The target is a DUF2442 domain-containing protein from Bacillota.

Target sequence: MEIGLREIKTVYPIGNHHLILEFDEDDYRVVDIRPFLRGPMFEPLMDGAFFKRARVDHESGTVTWPNGADLDPQVLYENSVPLKLRSVERKNIRFRR

Starting binder, a nanobody numbered sequentially along its chain: QVQLVESGGGLVQAGGSLRLSCGASGTIRIPRRMGWYRQASGKQRELVASISSYGSPYYADSVKGRFTISRDNAKNTVYLQMNSLKPEDTAVYYCKARYPEGYSSEAYWGQGTQVTVSS

This is the structural model for those sequences.
């Protein structure tokens, strides 16, 4: 198991308590964090405005909110799905011209 | 019962070097992240350097090029090599280790070690 080998580079909070996460340059994932919103530390995240204050933080090494709540990068990855972008394999579209 | 024990602080002349060590005991787990913070008298505590479980370091701008963080996962220990020390580096230095806990994490702090840099 490669615990600790995944780093989150960027987080984009979006509606319905979903996060878009960038792990490696081309590895974007979407995760629904509602299953984790339990207990006093995480219940404030139910408020959409507070939820949107998510940041990647060098102290925590992951997604963190202003109250100190964080979510483990491996947990986030394992509960995420790939964000499927149409890959533009730049087959040198201009090259063909 | 994670305990962090710091060592290596002391008094040094400007331009000198010190090596801080912090050992973690009470667990065999590898922390997700370990780091060094410092607090000068009358100032807020600030992050100096941190390092992930696989060795990816972070440095505050004020110490880049002078300080080096490293870790030995087999010994559950983090090090801070401090070179070219300046009087501004005078502070209590604290070790911190952050471990996965449930879906989140929990942080532990050492007691601090004094570093004093004389001019």
């Amino acid at each position: 198991m490669e615990i600790g080998l995944r780093e989150i580079k960027t987080v984009y909070p979006i509606g319905n308590h979903h996060l878009i996460l960038e792990f490696d340059e081309d590895d974007y994932r979407v995760v629904d964090i509602r299953p984790f919103l339990r207990g006093p530390m995480f219940e404030p995240l139910m408020d959409g405005a507070f939820f949107k204050r998510a940041r990647v933080d060098h102290e925590s090494g992951t997604v963190t909110w202003p109250n100190g709540a964080d979510l483990d990068p491996q947990v986030l990855y394992e509960n995420s799905v790939p964000l499927k972008l149409r890959s533009v394999e730049r087959k040198n579209i201009r090259f063909r011209r | 019962q994670v305990q962090l024990v710091e060592s290596g602080g002391g008094l040094v002349q400007a331009g000198g070097s010190l090596r801080l060590s912090c050992g973690a005991s009470g667990t065999i787990r590898i922390p997700r992240r370990m780091g060094w913070y410092r607090q000068a008298s009358g100032k807020q505590r600030e992050l100096v350097a941190s390092i992930s479980s696989y060795g990816s370091p972070y440095y505050a701008d004020s110490v880049k090029g002078r300080f080096t963080i490293s870790r030995d996962n087999a010994k559950n220990t983090v090090y801070l090599q401090m070179n070219s020390l300046k009087p501004e580096d005078t502070a209590v230095y604290y070790c911190k280790a952050r471990y996965p806990e449930g879906y989140s994490s929990e942080a532990y702090w050492g007691q601090g070690t004094q570093v004093t840099v004389s001019s």

The structures and binding effects described here, however plausible, are computed and have not been measured.

The first mutant changes Arg29 to Tyr in the binder's CDR1. Judged against the starting design, the swap confers greatly diminished predicted binding. The arginine has no steady contact with the target, yet with tyrosine in its place the binder cannot be positioned reliably. No lost interaction accounts for this, and the starting design remains the incumbent.

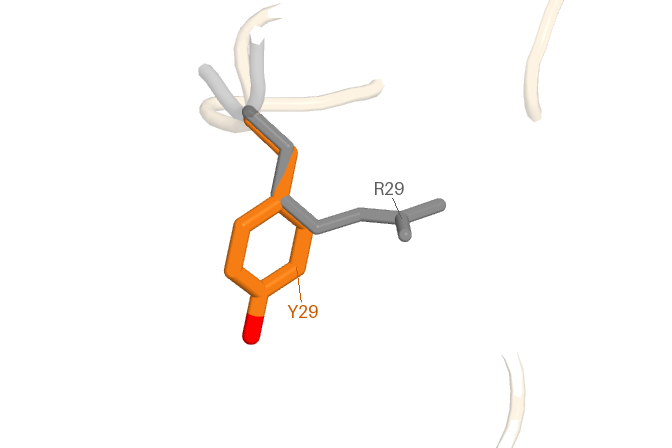
Arg29 to Tyr is overlaid on the earlier pose with no target residue near enough to draw; in the close-ups, old side chains are gray, new ones orange and target residues blue. These views use one predicted model apiece and draw its polar contacts as dashes; the text follows the consensus of the predictions, so the two can differ.

The next mutant combines Arg33 to Ile in CDR1 with Ser52 to Thr in CDR2. There is reason to expect that the pair makes binding much stronger. Arg33 hydrogen-bonds to the backbone of target His58, whereas the compact, nonpolar isoleucine rests against target Glu59 and Ser60. Ser52 only grazes target Glu7, but threonine, which adds a methyl group while keeping the hydroxyl, both packs against that glutamate and hydrogen-bonds to it.

Nearby, binder Tyr54 exchanges its bond to Glu7 for one to the backbone of target Leu5. Target Glu59 loses its salt bridge with binder Lys96 and gains a hydrogen bond from framework Tyr37. A closer fit along both target loops may explain the gain, though neither swap can be credited alone. Both are carried forward in the new incumbent.

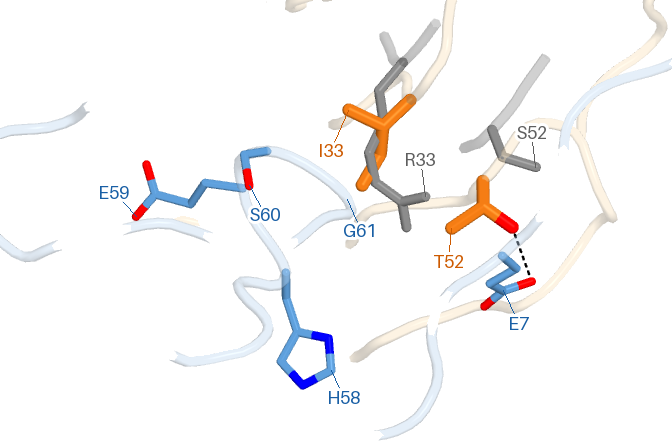
Arg33 to Ile and Ser52 to Thr are shown with target Glu7, His58, Glu59, Ser60 and Gly61.

What is modeled next is Ser105 to Ala in CDR3, and it appears to impair binding severely. The serine hydrogen-bonds to target Asp70, while alanine makes only glancing contact. Since the two side chains differ by just a hydroxyl, the likely lesson is that this carboxylate needs a donor here. Ser105 stays.

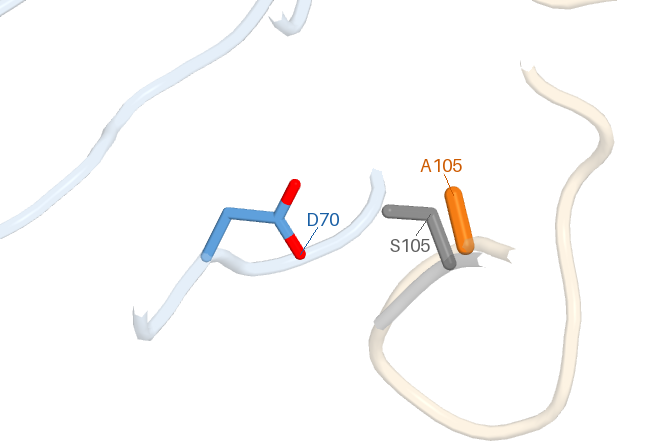
Ser105 to Ala is shown beside target Asp70.

Tyr103 to Arg, also in CDR3: a far worse binder by prediction. The tyrosine lies against Phe36 and Val75, both in target helices, and its backbone hydrogen-bonds to that of target Asp72. The arginine mutant has no dependable pose. A flexible, charged side chain is probably a poor substitute for a ring on this nonpolar patch, and the swap is dropped.

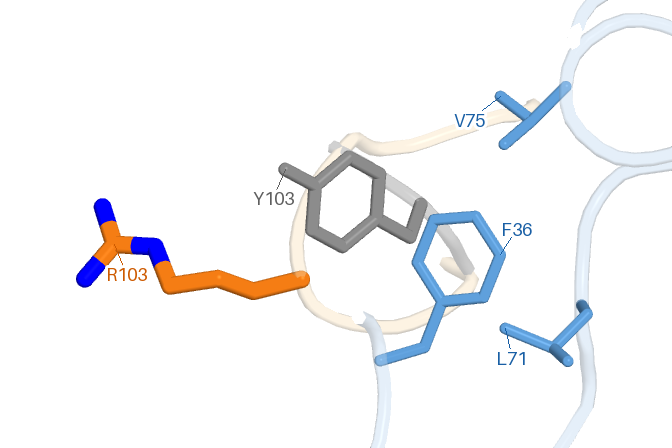
Tyr103 to Arg is overlaid on the earlier pose, near target Phe36, Leu71 and Val75.

Three CDR3 swaps come together: Arg98 to Gly, Tyr103 to Gly and Ser104 to Ala. Judged against the incumbent, they confer much weaker predicted binding. In the incumbent, Arg98 touches target Ser60 and forms a salt bridge with target Asp70. Ser104 packs against target Phe42 and hydrogen-bonds to both the backbone and side chain of Asp70. The mutant removes a charge, a hydroxyl and the Tyr103 ring at once, and two glycines may also loosen the loop. Its placement is uncertain, the blame cannot be divided, and none of the swaps is kept.

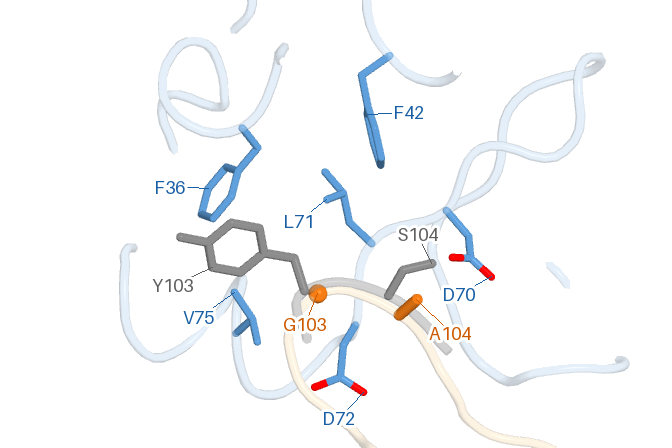
Tyr103 to Gly and Ser104 to Ala are shown with target Phe36, Phe42, Asp70, Leu71, Asp72 and Val75.

There is reason to expect that Tyr54 to Leu, in CDR2, makes binding stronger. Tyrosine packs along target Leu5, Arg6 and Glu7 and hydrogen-bonds to the Leu5 backbone. Leucine keeps only the packing on Leu5 and Arg6, so the contacts do not readily explain the improvement. Perhaps the smaller aliphatic side chain sits more comfortably against this loop. Leu54 joins Ile33 and Thr52 in the incumbent.

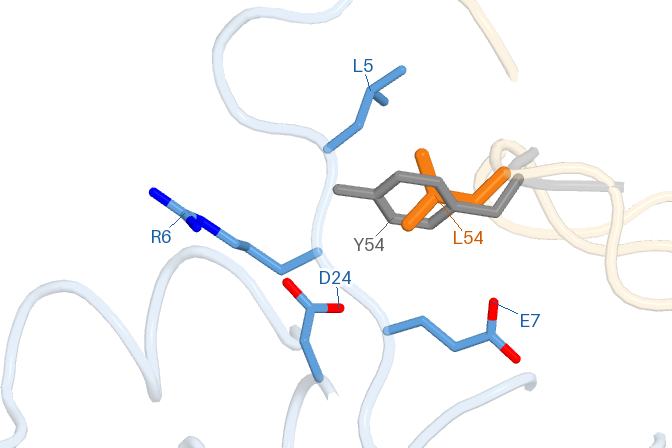
Tyr54 to Leu is shown with target Leu5, Arg6, Glu7 and Asp24.

The following mutant carries Arg32 to Tyr and Ile33 to Gly in CDR1, with Tyr58 to Asn in CDR2. In the model, these appear to impair binding greatly. Arg32 forms salt bridges with target Asp70 and Asp72, hydrogen-bonds to the backbone of target Ser60, and packs against neighbors including Thr62 and Pro73. Tyrosine preserves much of the packing but none of those polar links. Gly33 scarcely reaches target Glu59 and Ser60, and Asn58 gives up the ring's contact with target His58.

Binder Leu47 and Ser50 also lose hold of that histidine, and a restored salt bridge from binder Lys96 to Glu59 evidently does not compensate. Any of the three swaps could be costly, and the incumbent stands.

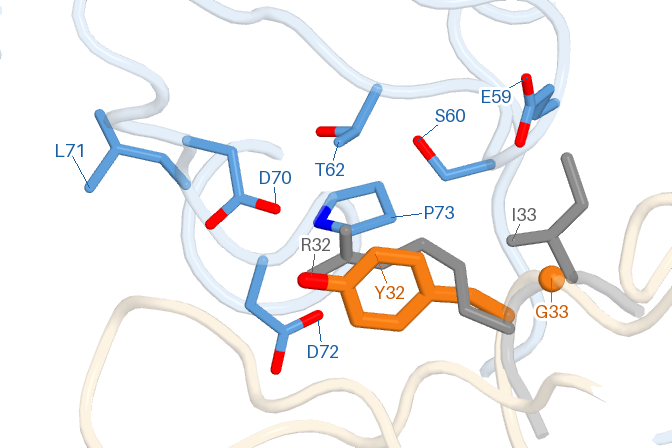
Arg32 to Tyr and Ile33 to Gly are shown with target Glu59, Ser60, Thr62, Asp70, Asp72 and Pro73.

Arg98 to Lys with Ser105 to Thr, both in CDR3: essentially no change in predicted binding. Lysine reproduces the arginine's contact with target Ser60 and its salt bridge to target Asp70. Threonine keeps the hydrogen bond to Asp70, adds another through its own backbone, and packs against Asp70 and Asp72. Meanwhile, binder Arg32 loses its contacts with target Ser60, Gly61 and Thr62, which may offset the gains. Preserving the charge and the hydroxyl seems to be tolerated, but the pair does not displace the incumbent.

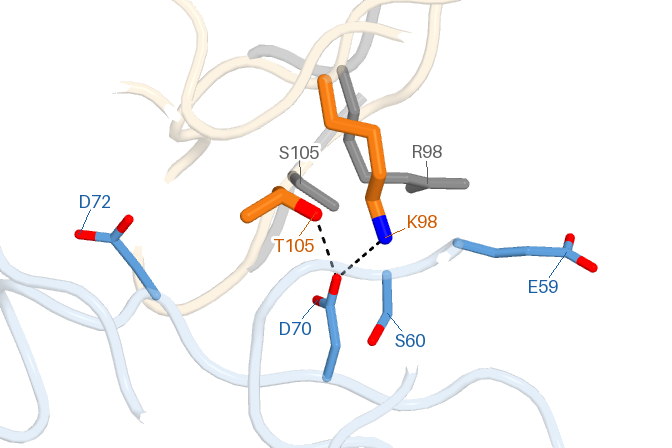
Arg98 to Lys and Ser105 to Thr are shown with target Glu59, Ser60, Asp70 and Asp72.

Judged against the incumbent, Tyr58 to Gly in CDR2 confers sharply diminished binding in the prediction. The tyrosine ring rests on target His58, and without it no trustworthy pose emerges. This single swap suggests that the ring matters, although glycine could also unsettle the binder's own backbone. Tyr58 is retained.

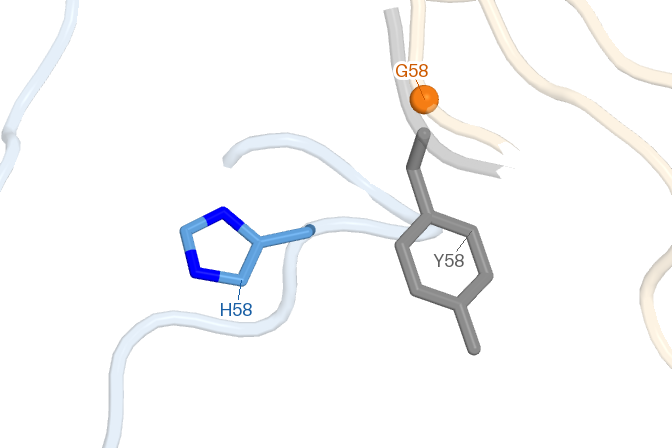
Tyr58 to Gly is shown beside target His58.

There is reason to expect that Arg98 to Lys together with Ser104 to Gly makes binding much weaker. Lys98 again maintains the contacts with target Ser60 and Asp70. Gly104 loses the serine's packing on target Phe42 and its hydrogen bonds to Asp70, merely brushing Gly68 and Asp70 of the target. Because the lysine was tolerated in an earlier pairing, the missing serine is the likelier cause. Neither swap is adopted.

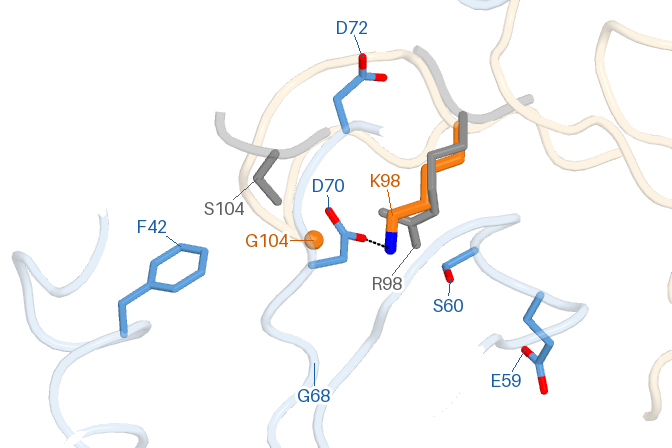
Arg98 to Lys and Ser104 to Gly are shown with target Phe42, Ser60, Gly68, Asp70 and Asp72.

What is modeled in this case is Ser105 to Glu, and it appears to impair binding greatly. A small donor to target Asp70 gives way to a longer, negatively charged side chain, and the binder's position becomes uncertain. Repulsion between carboxylates is a reasonable inference. With the alanine and threonine mutants, this points to a preference for a small hydroxyl-bearing residue, and the incumbent keeps its serine.

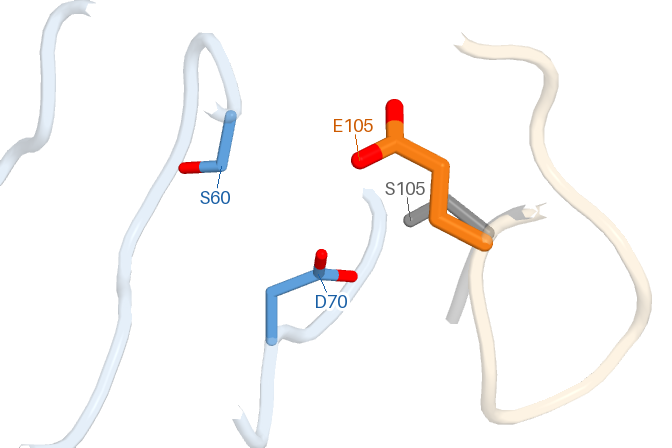
Ser105 to Glu is overlaid on the earlier pose, near target Ser60 and Asp70.

Leu54 to Tyr in CDR2, with Gly102 to Asp in CDR3: a worse binder, as predicted by the model. The restored tyrosine packs on target Leu5 and Glu7, where leucine packs on Leu5 and Arg6. Residue 102 hardly touches target Val75 in either form, but the salt bridge from binder Arg98 to target Asp70 disappears. The result agrees with the earlier preference for leucine, though an added negative charge near an acidic site may contribute. The incumbent is unchanged.

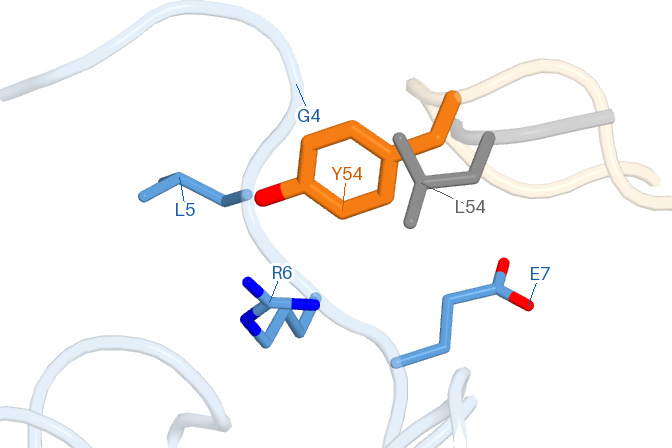
Leu54 to Tyr is shown with target Gly4, Leu5, Arg6 and Glu7.

Judged against the incumbent, Ile33 to Ser combined with Tyr103 to Arg confers far weaker predicted binding. Ser33 still touches target Ser60 and trades packing on target Glu59 for a hydrogen bond to its backbone. Arg103 now has a defined position, lying against target Phe36, Phe42 and Leu71, bonding to the backbones of Phe36 and Arg38, and keeping the backbone link to Asp72. However, it brings its positive charge close to that of target Arg38, and binder Arg32 loses its contacts with target Ser60, Gly61 and Thr62. Repulsion could help explain why both Arg103 mutants fare badly, although Ser33 may share the blame here. Both swaps are discarded.

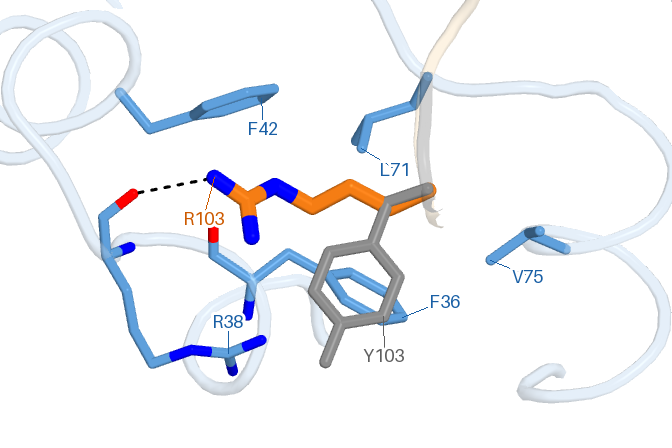
Tyr103 to Arg is shown with target Phe36, Arg38, Phe42, Leu71 and Val75.

Another mutant joins Arg32 to Gln in CDR1 with Ser104 to Ile and Ser105 to Phe in CDR3. There is reason to expect much weaker binding. All three original residues engage target Asp70, and Arg32 also pairs with target Asp72. Glutamine has no charge to offer, while isoleucine and phenylalanine put nonpolar bulk in place of hydroxyls. No reliable pose is found, plausibly because the aspartates lose so many partners together. The incumbent holds.

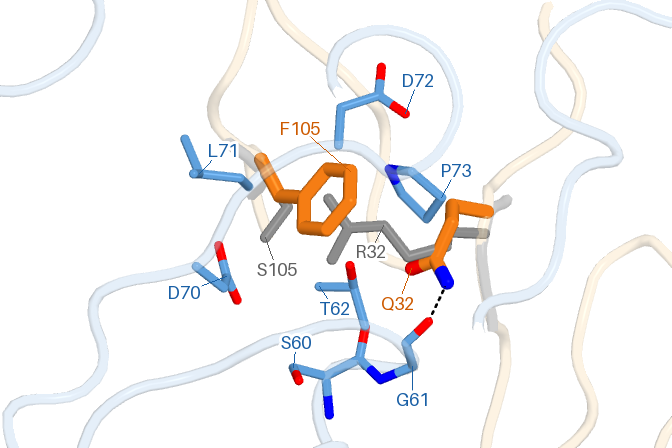
Arg32 to Gln and Ser105 to Phe are shown with target Ser60, Gly61, Thr62, Asp70, Asp72 and Pro73.

Modeled together, Leu54 to Ile in CDR2 and Pro100 to Ser and Tyr103 to Ala in CDR3 appear to impair binding. Ile54 keeps contact with target Leu5 but shifts from Arg6 to Glu7. Ser100 hydrogen-bonds to target Asp72, against which the proline packs. Ala103 still touches target Phe36 and preserves the backbone bond to Asp72, which needs no particular side chain. Binder Arg98 loses its salt bridge to target Asp70. That loss, a smaller nonpolar surface or a more flexible loop could each be responsible, and the swaps are set aside.

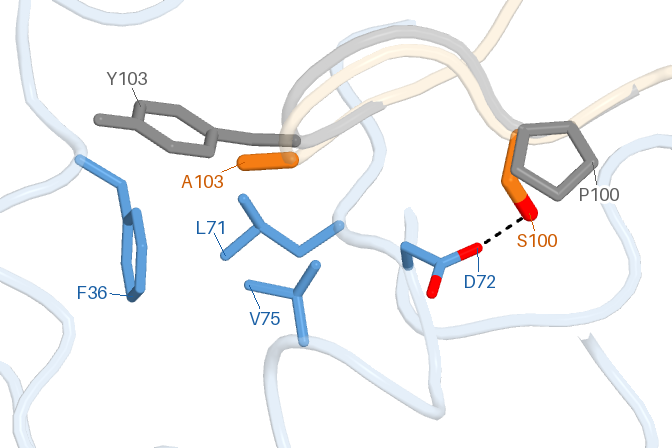
Tyr103 to Ala and Pro100 to Ser are shown with target Phe36, Leu71, Asp72 and Val75.

Arg29 to Tyr in CDR1, with Arg98 to Lys and Ser105 to Thr in CDR3: a better binder by prediction. Where Arg29 has no steady partner, Tyr29 packs against target Glu2. Binder Ile30 now also packs on Glu2 and hydrogen-bonds to it through its backbone. Binder Arg32 gains a salt bridge to the same glutamate while losing touch with target Ser60, Gly61 and Thr62. Lys98 and Thr105 engage target Asp70 as they did when paired before.

That pair alone made little difference to the same incumbent, so the gain can be traced to adding Tyr29, probably through CDR1's new hold on the target's N-terminus. Yet the same swap fared very badly in the starting design. Its value evidently depends on the other substitutions, though which ones is unresolved. All three swaps are kept.

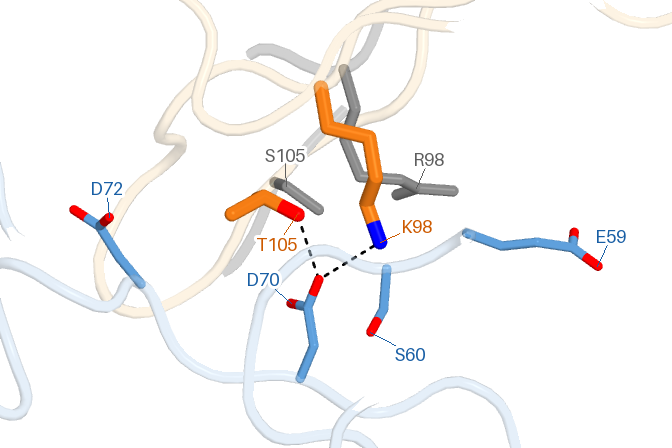
Arg98 to Lys and Ser105 to Thr are shown with target Glu59, Ser60, Asp70 and Asp72.

This mutant is the best design overall. It differs from the start by Tyr29, Ile33, Thr52, Leu54, Lys98 and Thr105, has a confidently modeled interface, and is predicted to bind far better.

Final sequence: QVQLVESGGGLVQAGGSLRLSCGASGTIYIPRIMGWYRQASGKQRELVASITSLGSPYYADSVKGRFTISRDNAKNTVYLQMNSLKPEDTAVYYCKAKYPEGYSTEAYWGQGTQVTVSS

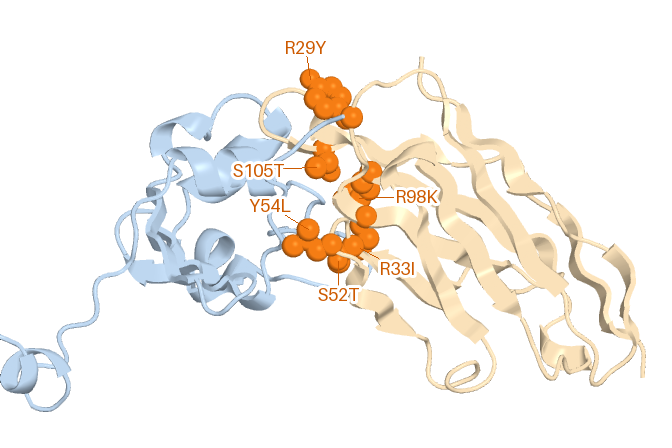
The final complex is shown with the target in pale blue, the binder in pale orange and the side chains that differ from the start as orange spheres.

The predictions favor a binder that meets the target's Asp70 and Asp72 with positive charges and small hydrogen-bond donors: Arg at binder position 32, Lys or Arg at 98, Ser at 104, and Thr or Ser at 105. Beside these, they favor Tyr103 over target Phe36 and Val75, with its backbone paired to Asp72. The target loop from His58 to Gly61 is best served by packing from binder Tyr58 and Ile33, supported by framework Tyr37 and Leu47. Toward the target's N-terminus, the favored design offers Thr52 as a donor to Glu7, Leu54 against Leu5 and, in this improved background, Tyr29 against Glu2.

The predictions disfavor removing the hydroxyls that face Asp70, placing an acidic side chain at binder position 105 or an arginine at 103, and stripping the ring from 58. Mutants that replace Arg32 or shrink Ile33 also fare poorly, though each carries other swaps as well.